# A nanobody against an InsJ-like helix-turn-helix protein

The target was the insertion element IS150 protein InsJ-like helix-turn-helix domain-containing protein from Phyllobacteriaceae.

Target sequence: MPNQKPLTLKQAAGIAGVSPDTVARWCKRYGIGKQLHTKAPWRVDPDGLAIVAAGDAAALKEYGGSNQ

Starting nanobody, numbered sequentially rather than by an antibody scheme: QVQLQESGGGLVQAGGSLRLSCTASGRTFSTHPMGWFRQAPGKDREFVAAINIFGETLDNAGSVKGRFTISRDNAKNTVYLQMNSLKPEDTAVYYCAAEKLPGGGRDELEYYWGQGTQVTVSS

All structures and binding effects were computed rather than measured, and may be mistaken.

## CDR3 beside target Arg25

The first variant carried Leu109Ala, shortening a CDR3 leucine that rested against target Arg25. This substitution in the binding region was predicted to strongly disfavor binding. The variant could not be placed reliably on the target. Leucine probably covered the hydrocarbon stem of the arginine, which alanine's single methyl group could hardly do. The starting design remained the template, the best design so far and the basis for the next variant.

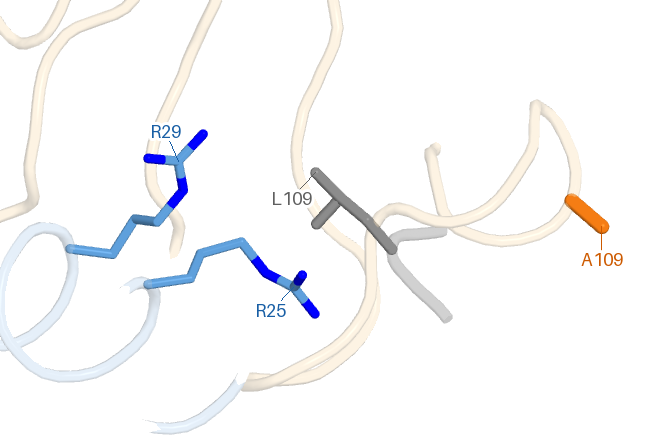
Leu109Ala overlaid on the template's pose near target Arg25 and Arg29, with the old side chain gray, the new one orange and target residues blue. In every panel, a dashed line is a polar contact in that particular model; the text counts only contacts that most of the models share.

## CDR1 and CDR2 around target Arg29

Pro33Tyr and Asn52Trp were made together. In CDR1, Pro33 lay against target Arg29 and Tyr30; in CDR2, Asn52 touched Arg29 and hydrogen-bonded to the backbone of target Lys28. The pair severely compromised predicted affinity. No dependable binding arrangement emerged. Two large rings may have crowded the site, although their effects could not be separated here.

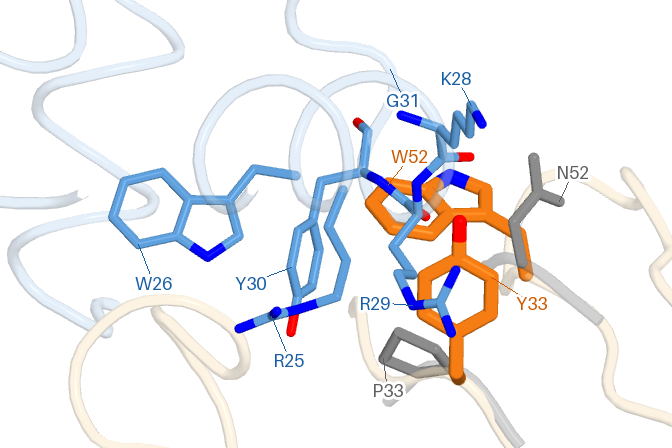
Pro33Tyr and Asn52Trp overlaid on the template's pose, around target Lys28, Arg29 and Tyr30.

Asn52Phe changed only the asparagine that bonded to target Lys28. Its effect, relative to the template, was to reduce modelled binding greatly. The binder's position became uncertain. A phenyl ring cannot donate the hydrogen bond that an amide can, and its bulk may have added to the cost.

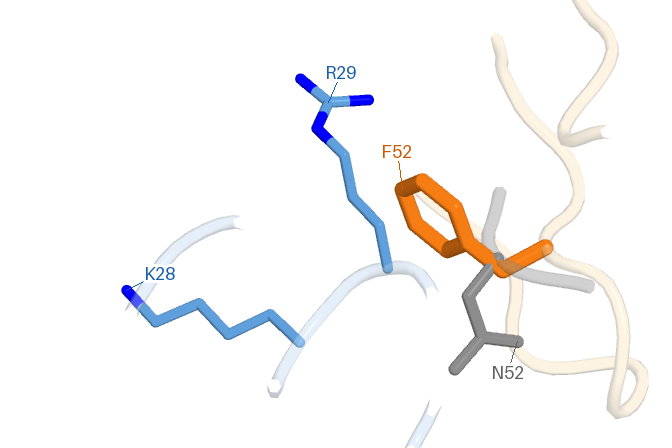
Asn52Phe beside target Lys28 and Arg29.

Asn52Asp exchanged the same amide, next to target Lys28 and Arg29, for a carboxylate of similar size. In the model, this seemed to strongly disfavor complex formation. Again no trustworthy complex was found, despite the nearby positive charges. Aspartate, like phenylalanine, cannot donate a side-chain hydrogen bond to a backbone carbonyl, which suggested that size alone did not explain the preference for asparagine.

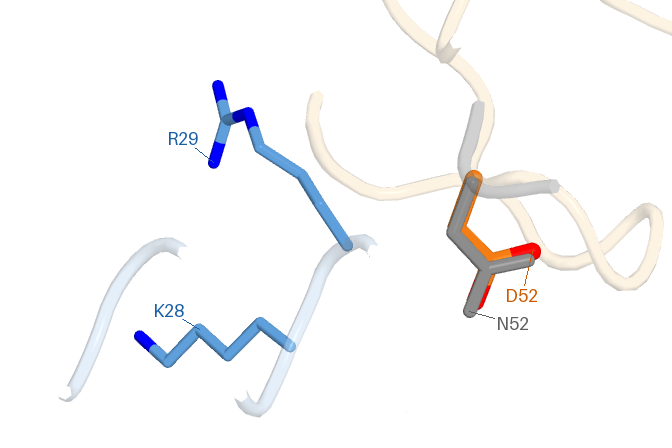
Asn52Asp beside target Lys28 and Arg29.

## CDR3 along target Ser19 to Tyr30

Asp107Ser was combined with Leu109Glu. Binder Asp107 touched target Val18 and hydrogen-bonded to Ser19 and Thr22, while its backbone bonded to Arg25, the target residue under binder Leu109. These substitutions were predicted to disfavor binding heavily. The complex was too uncertain for contacts to be assigned. Loss of the leucine was a plausible cause, given Leu109Ala, but the serine's share was unknown.

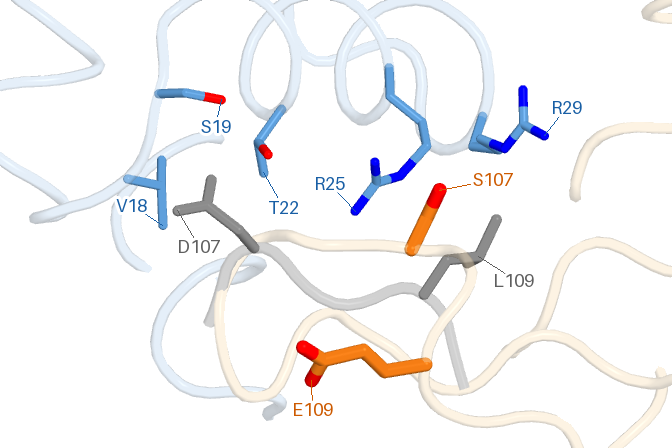
Asp107Ser and Leu109Glu overlaid on the template's pose, near target Ser19, Thr22 and Arg25.

Pro102Phe replaced a CDR3 proline nestled among target Trp26, Tyr30 and Val52. The substitution compromised computed affinity. Phenylalanine kept Trp26 and made a backbone hydrogen bond with target Gly55, but lost Tyr30 and Val52. The compact proline ring apparently fitted this hydrophobic patch better, and may also have shaped the loop.

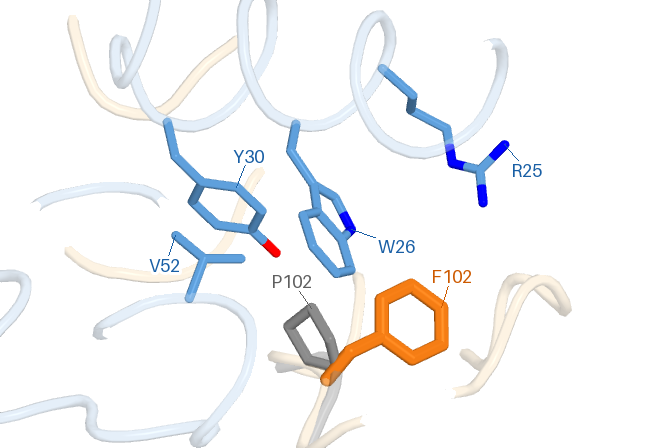
Pro102Phe among target Trp26, Tyr30 and Val52.

## CDR2 beside target Tyr30 and Gly31

Phe54Met altered a CDR2 residue that touched target Tyr30, Gly31, Gly64 and Gln68. What it did to predicted binding was improve it, and the variant became the template. Methionine retained only Tyr30 and Gly31, so the contacts did not readily explain the gain. Its flexible chain may have settled there more easily than a rigid ring.

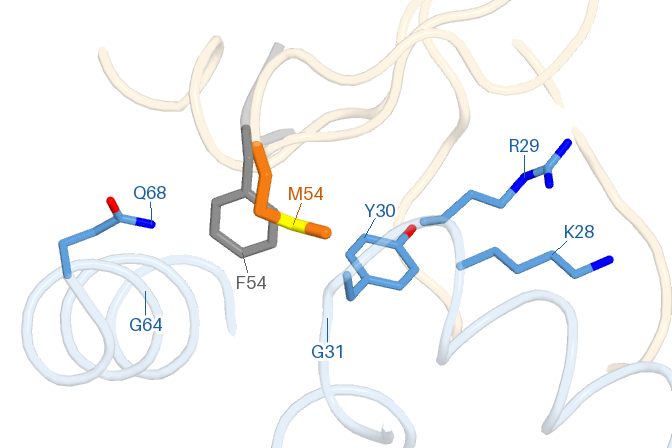
Phe54Met with target Tyr30, Gly31, Gly64 and Gln68.

## CDR3 at target Trp26 and Thr22

Pro102Asp and Asp107Pro came next. Binder Pro102 lay on its hydrophobic patch, in this template also bonding to the backbone of target Gly55, while Asp107 bonded to target Ser19, Thr22 and Arg25. Relative to the template, the pair appeared to strongly disfavor formation of the modelled complex. No credible binding position was found. Placing charge among nonpolar groups and removing a hydrogen-bonding side chain could each have contributed.

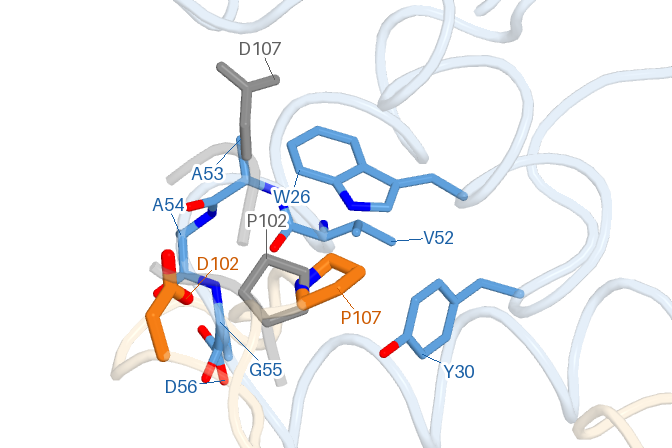
Pro102Asp and Asp107Pro overlaid on the template's pose, with target Trp26, Tyr30, Val52 and Gly55.

Asp107Glu added one methylene to the acid facing target Ser19 and Thr22. This substitution was predicted to favor binding, and was carried forward. Glutamate preserved the hydrogen bonds and the contact with target Val18, and also packed against Thr22. Its longer reach may have let the carboxylate meet the hydroxyl groups and the Ser19 backbone more comfortably.

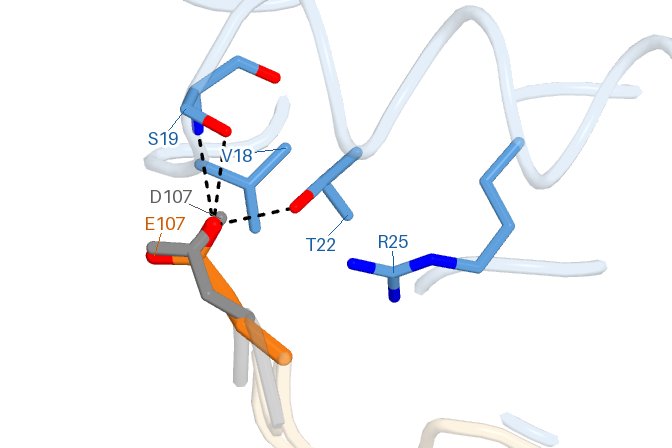
Asp107Glu with target Val18, Ser19, Thr22 and Arg25.

## CDR1 and CDR3 around target Ala53 to Lys61

Thr31Val was paired with Gly104Tyr. In CDR1, Thr31 touched target Leu60 and Lys61; in CDR3, Gly104 only grazed target Ala53. The pair boosted predicted affinity, and both substitutions entered the template.

Val31 touched target Ala57 as well as Leu60 and Lys61. Tyr104 lay across target Ala16, Ala53 and Ala54, with a backbone hydrogen bond to Ala53. Nearby, binder Gly105 gained a backbone bond to Ala16, and Glu107 shifted its packing from target Thr22 to Ser19. Both substitutions plausibly buried more nonpolar surface, as small alanines leave room for a broad ring, but neither was tested alone.

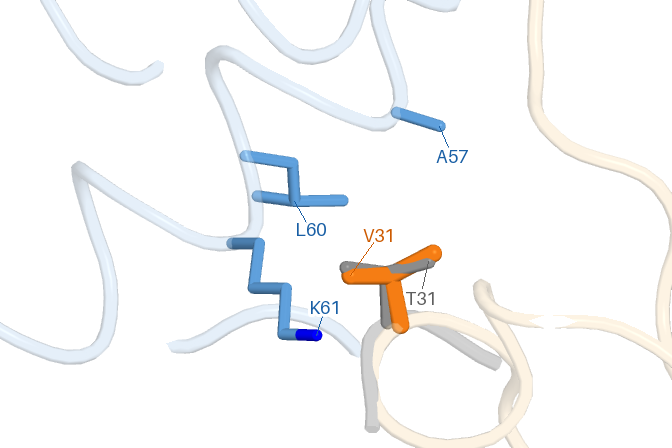
Thr31Val beside target Ala57, Leu60 and Lys61.

Leu101Asp replaced a CDR3 leucine that contacted target Tyr30, Gly55 and Ala57. Its effect on computed binding was a large reduction. Aspartate merely brushed Tyr30 and Ala57, and binder Pro102, Gly105 and Glu107 lost contacts with target Trp26, Ala16 and Val18, respectively. The leucine probably served as a hydrophobic anchor for the rest of the loop.

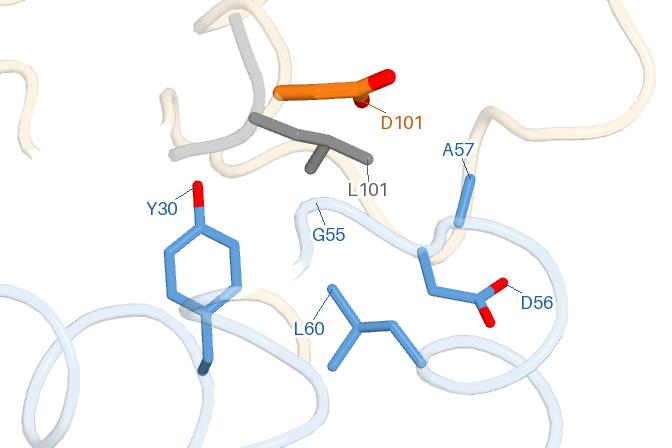
Leu101Asp near target Tyr30, Gly55 and Ala57.

## CDR3 across target Ala16 to Tyr30

Pro102Tyr and Gly105Thr changed the proline on target Trp26, Tyr30 and Val52 and the glycine bonded to target Ala16. Against the template, they seemed to greatly disfavor complex formation in the model. Tyr102 kept only Trp26, and Thr105 lost the bond, barely reaching target Gly17 and Val18. Binder Tyr104 and Glu107 also lost some packing. The tyrosine echoed Pro102Phe, although the branched threonine might also have distorted the loop.

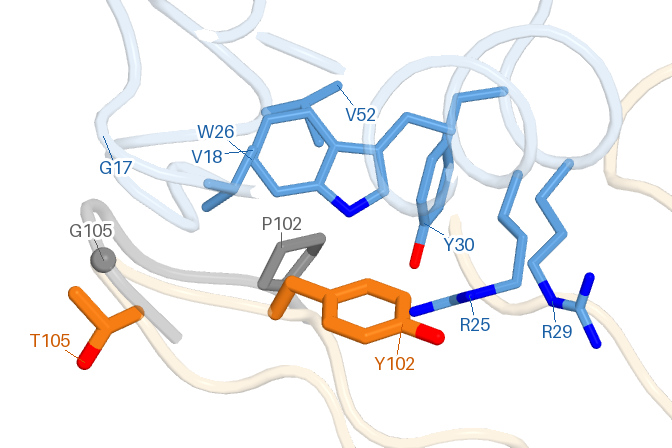
Pro102Tyr and Gly105Thr with target Gly17, Val18, Trp26, Tyr30 and Val52.

Glu107His exchanged the residue bonded to target Ser19, Thr22 and Arg25 for one bearing an imidazole ring. The substitution was predicted to disfavor binding. Histidine made none of those bonds and scarcely met target Val18. Binder Tyr104 lost its packing on target Ala16 and Ala53, and Gly105 its backbone bond, suggesting that the ring fitted poorly and displaced its neighbors.

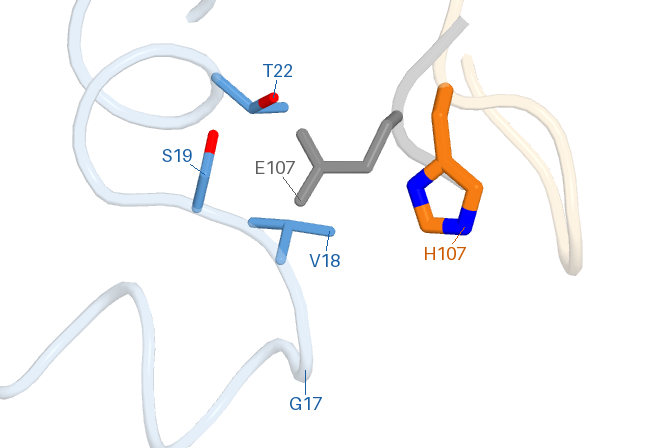
Glu107His near target Val18, Ser19 and Thr22.

## The loops around target Tyr30

Leu101Arg placed a long, basic side chain where leucine met target Tyr30, Gly55 and Ala57. It sharply compromised expected affinity. Arginine touched Ala57 and hydrogen-bonded to the Gly55 backbone, but lost Tyr30. Since both charges had fared badly here, nonpolar packing against that ring probably mattered more than an added polar bond.

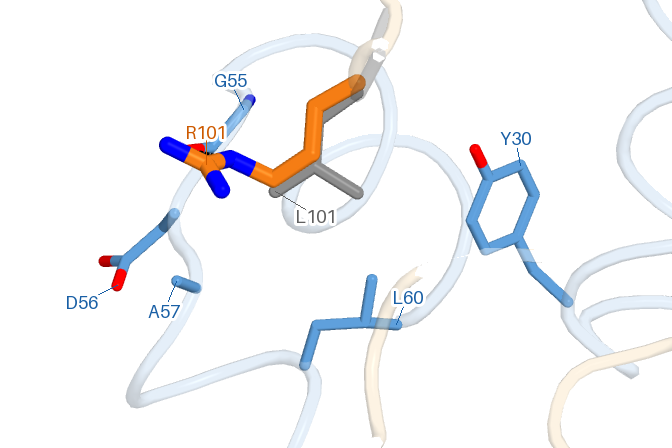
Leu101Arg near target Tyr30, Gly55 and Ala57.

Pro33Met was combined with Leu58Gly. Binder Pro33 touched target Arg29 and Tyr30, and Leu58 in CDR2 leaned on target Lys28 and Arg29. What this variant did to predicted binding was reduce it steeply. The binder shifted on the target, Met33 retained only Arg29, and Gly58 made no lasting contact. Either loss of packing might have unseated it.

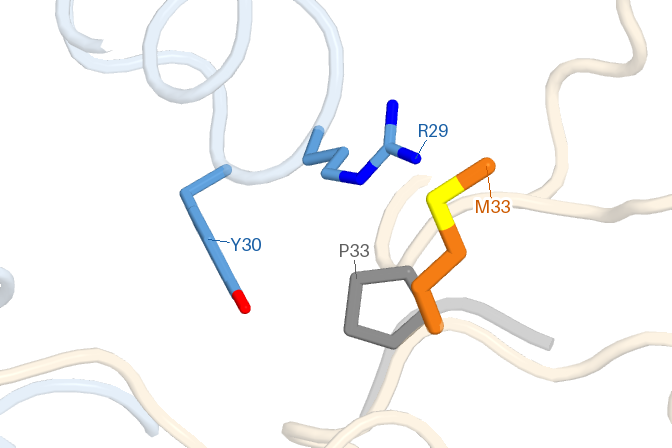
Pro33Met beside target Arg29 and Tyr30.

## CDR3 at target Ser19 and Thr22

Glu107Asp restored the shorter acid at the position bonded to target Ser19, Thr22 and Arg25. Relative to the template, it seemed to leave modelled complex formation unaffected. Aspartate kept the hydrogen bonds and lost only packing on Ser19. Glutamate stayed in the template, though its earlier advantage may have depended on the surrounding sequence.

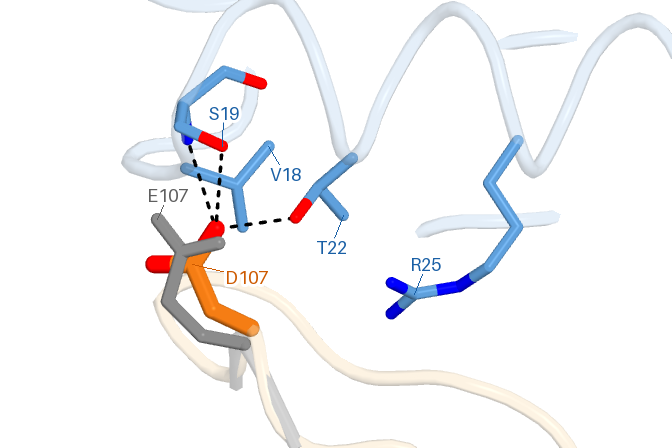
Glu107Asp with target Val18, Ser19, Thr22 and Arg25.

Gly105Asn and Glu107Ser altered the glycine bonded to target Ala16 and that same glutamate. Together they had a roughly neutral influence on predicted binding, and were not adopted. Asn105 preserved the backbone bond, while Ser107 bonded to target Thr22 and Arg25 but lost Val18 and Ser19. A negative charge thus appeared dispensable, at least alongside Asn105.

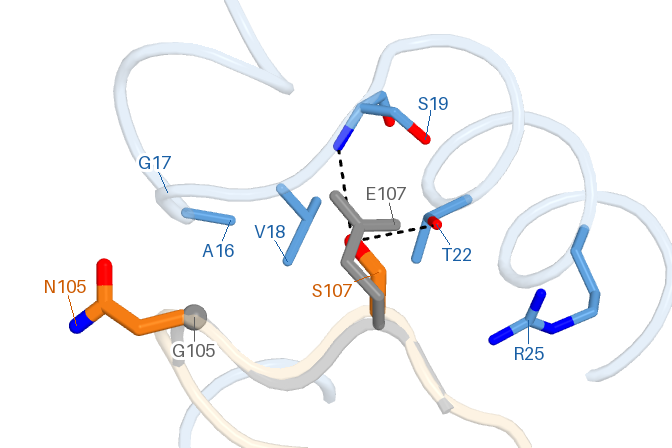
Gly105Asn and Glu107Ser with target Ala16, Ser19, Thr22 and Arg25.

## CDR1 and CDR3 near target Lys61 and Ala53

Ser30Gly was paired with Gly103Ala. In CDR1, Ser30 lightly touched target Lys61; in CDR3, Gly103 skimmed target Trp26 and Ala53. The pair essentially spared computed affinity, and the template was retained. Gly30 had no persistent contact and Ala103 remained as marginal as the glycine, so probably little was gained or lost.

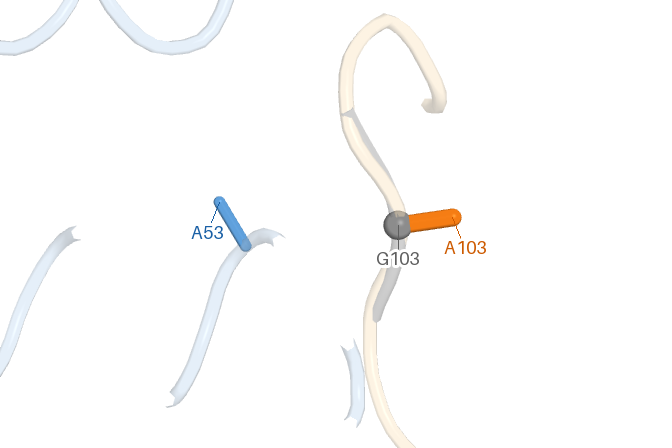
Gly103Ala beside target Ala53.

## The whole interface

The best design carried Thr31Val, Phe54Met, Gly104Tyr and Asp107Glu. It was predicted to bind far better than the starting nanobody, with a confidently modelled interface.

Its sequence: QVQLQESGGGLVQAGGSLRLSCTASGRTFSVHPMGWFRQAPGKDREFVAAINIMGETLDNAGSVKGRFTISRDNAKNTVYLQMNSLKPEDTAVYYCAAEKLPGYGREELEYYWGQGTQVTVSS

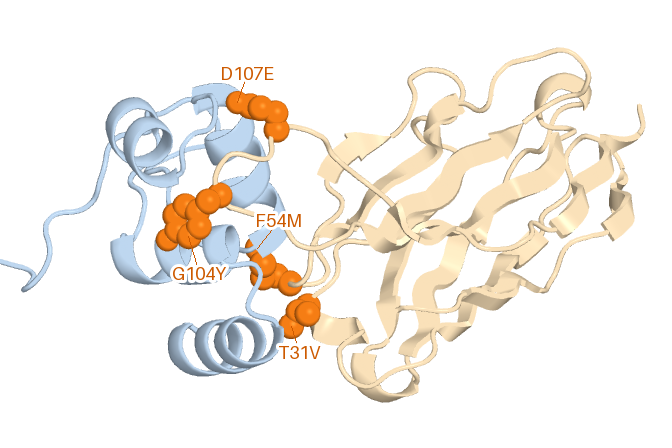
The whole complex, with the target pale blue, the binder pale orange and the side chains that differ from the start as orange spheres.

The predictions favored a binder that enclosed target Arg25 to Tyr30 with well-fitted, mostly nonpolar side chains. Single substitutions supported leucine at binder positions 101 and 109, compact proline at 102 and the small hydrogen-bond donor asparagine at 52. Binder Pro33 and Leu58 were supported only by paired changes. Binder Ile53 and Glu99, which held target Arg29 by a backbone bond and a salt bridge respectively, went untested.

Around this core, the predictions favored flexible methionine at binder position 54 and, as a pair, valine at 31 and tyrosine at 104. Position 107 suited a polar residue able to bond to target Thr22 and Arg25: glutamate, aspartate or, alongside Asn105, serine. They disfavored charge at 101, aromatic rings at 52 and 102, aspartate at 52, histidine at 107 and shortening Leu109 to alanine.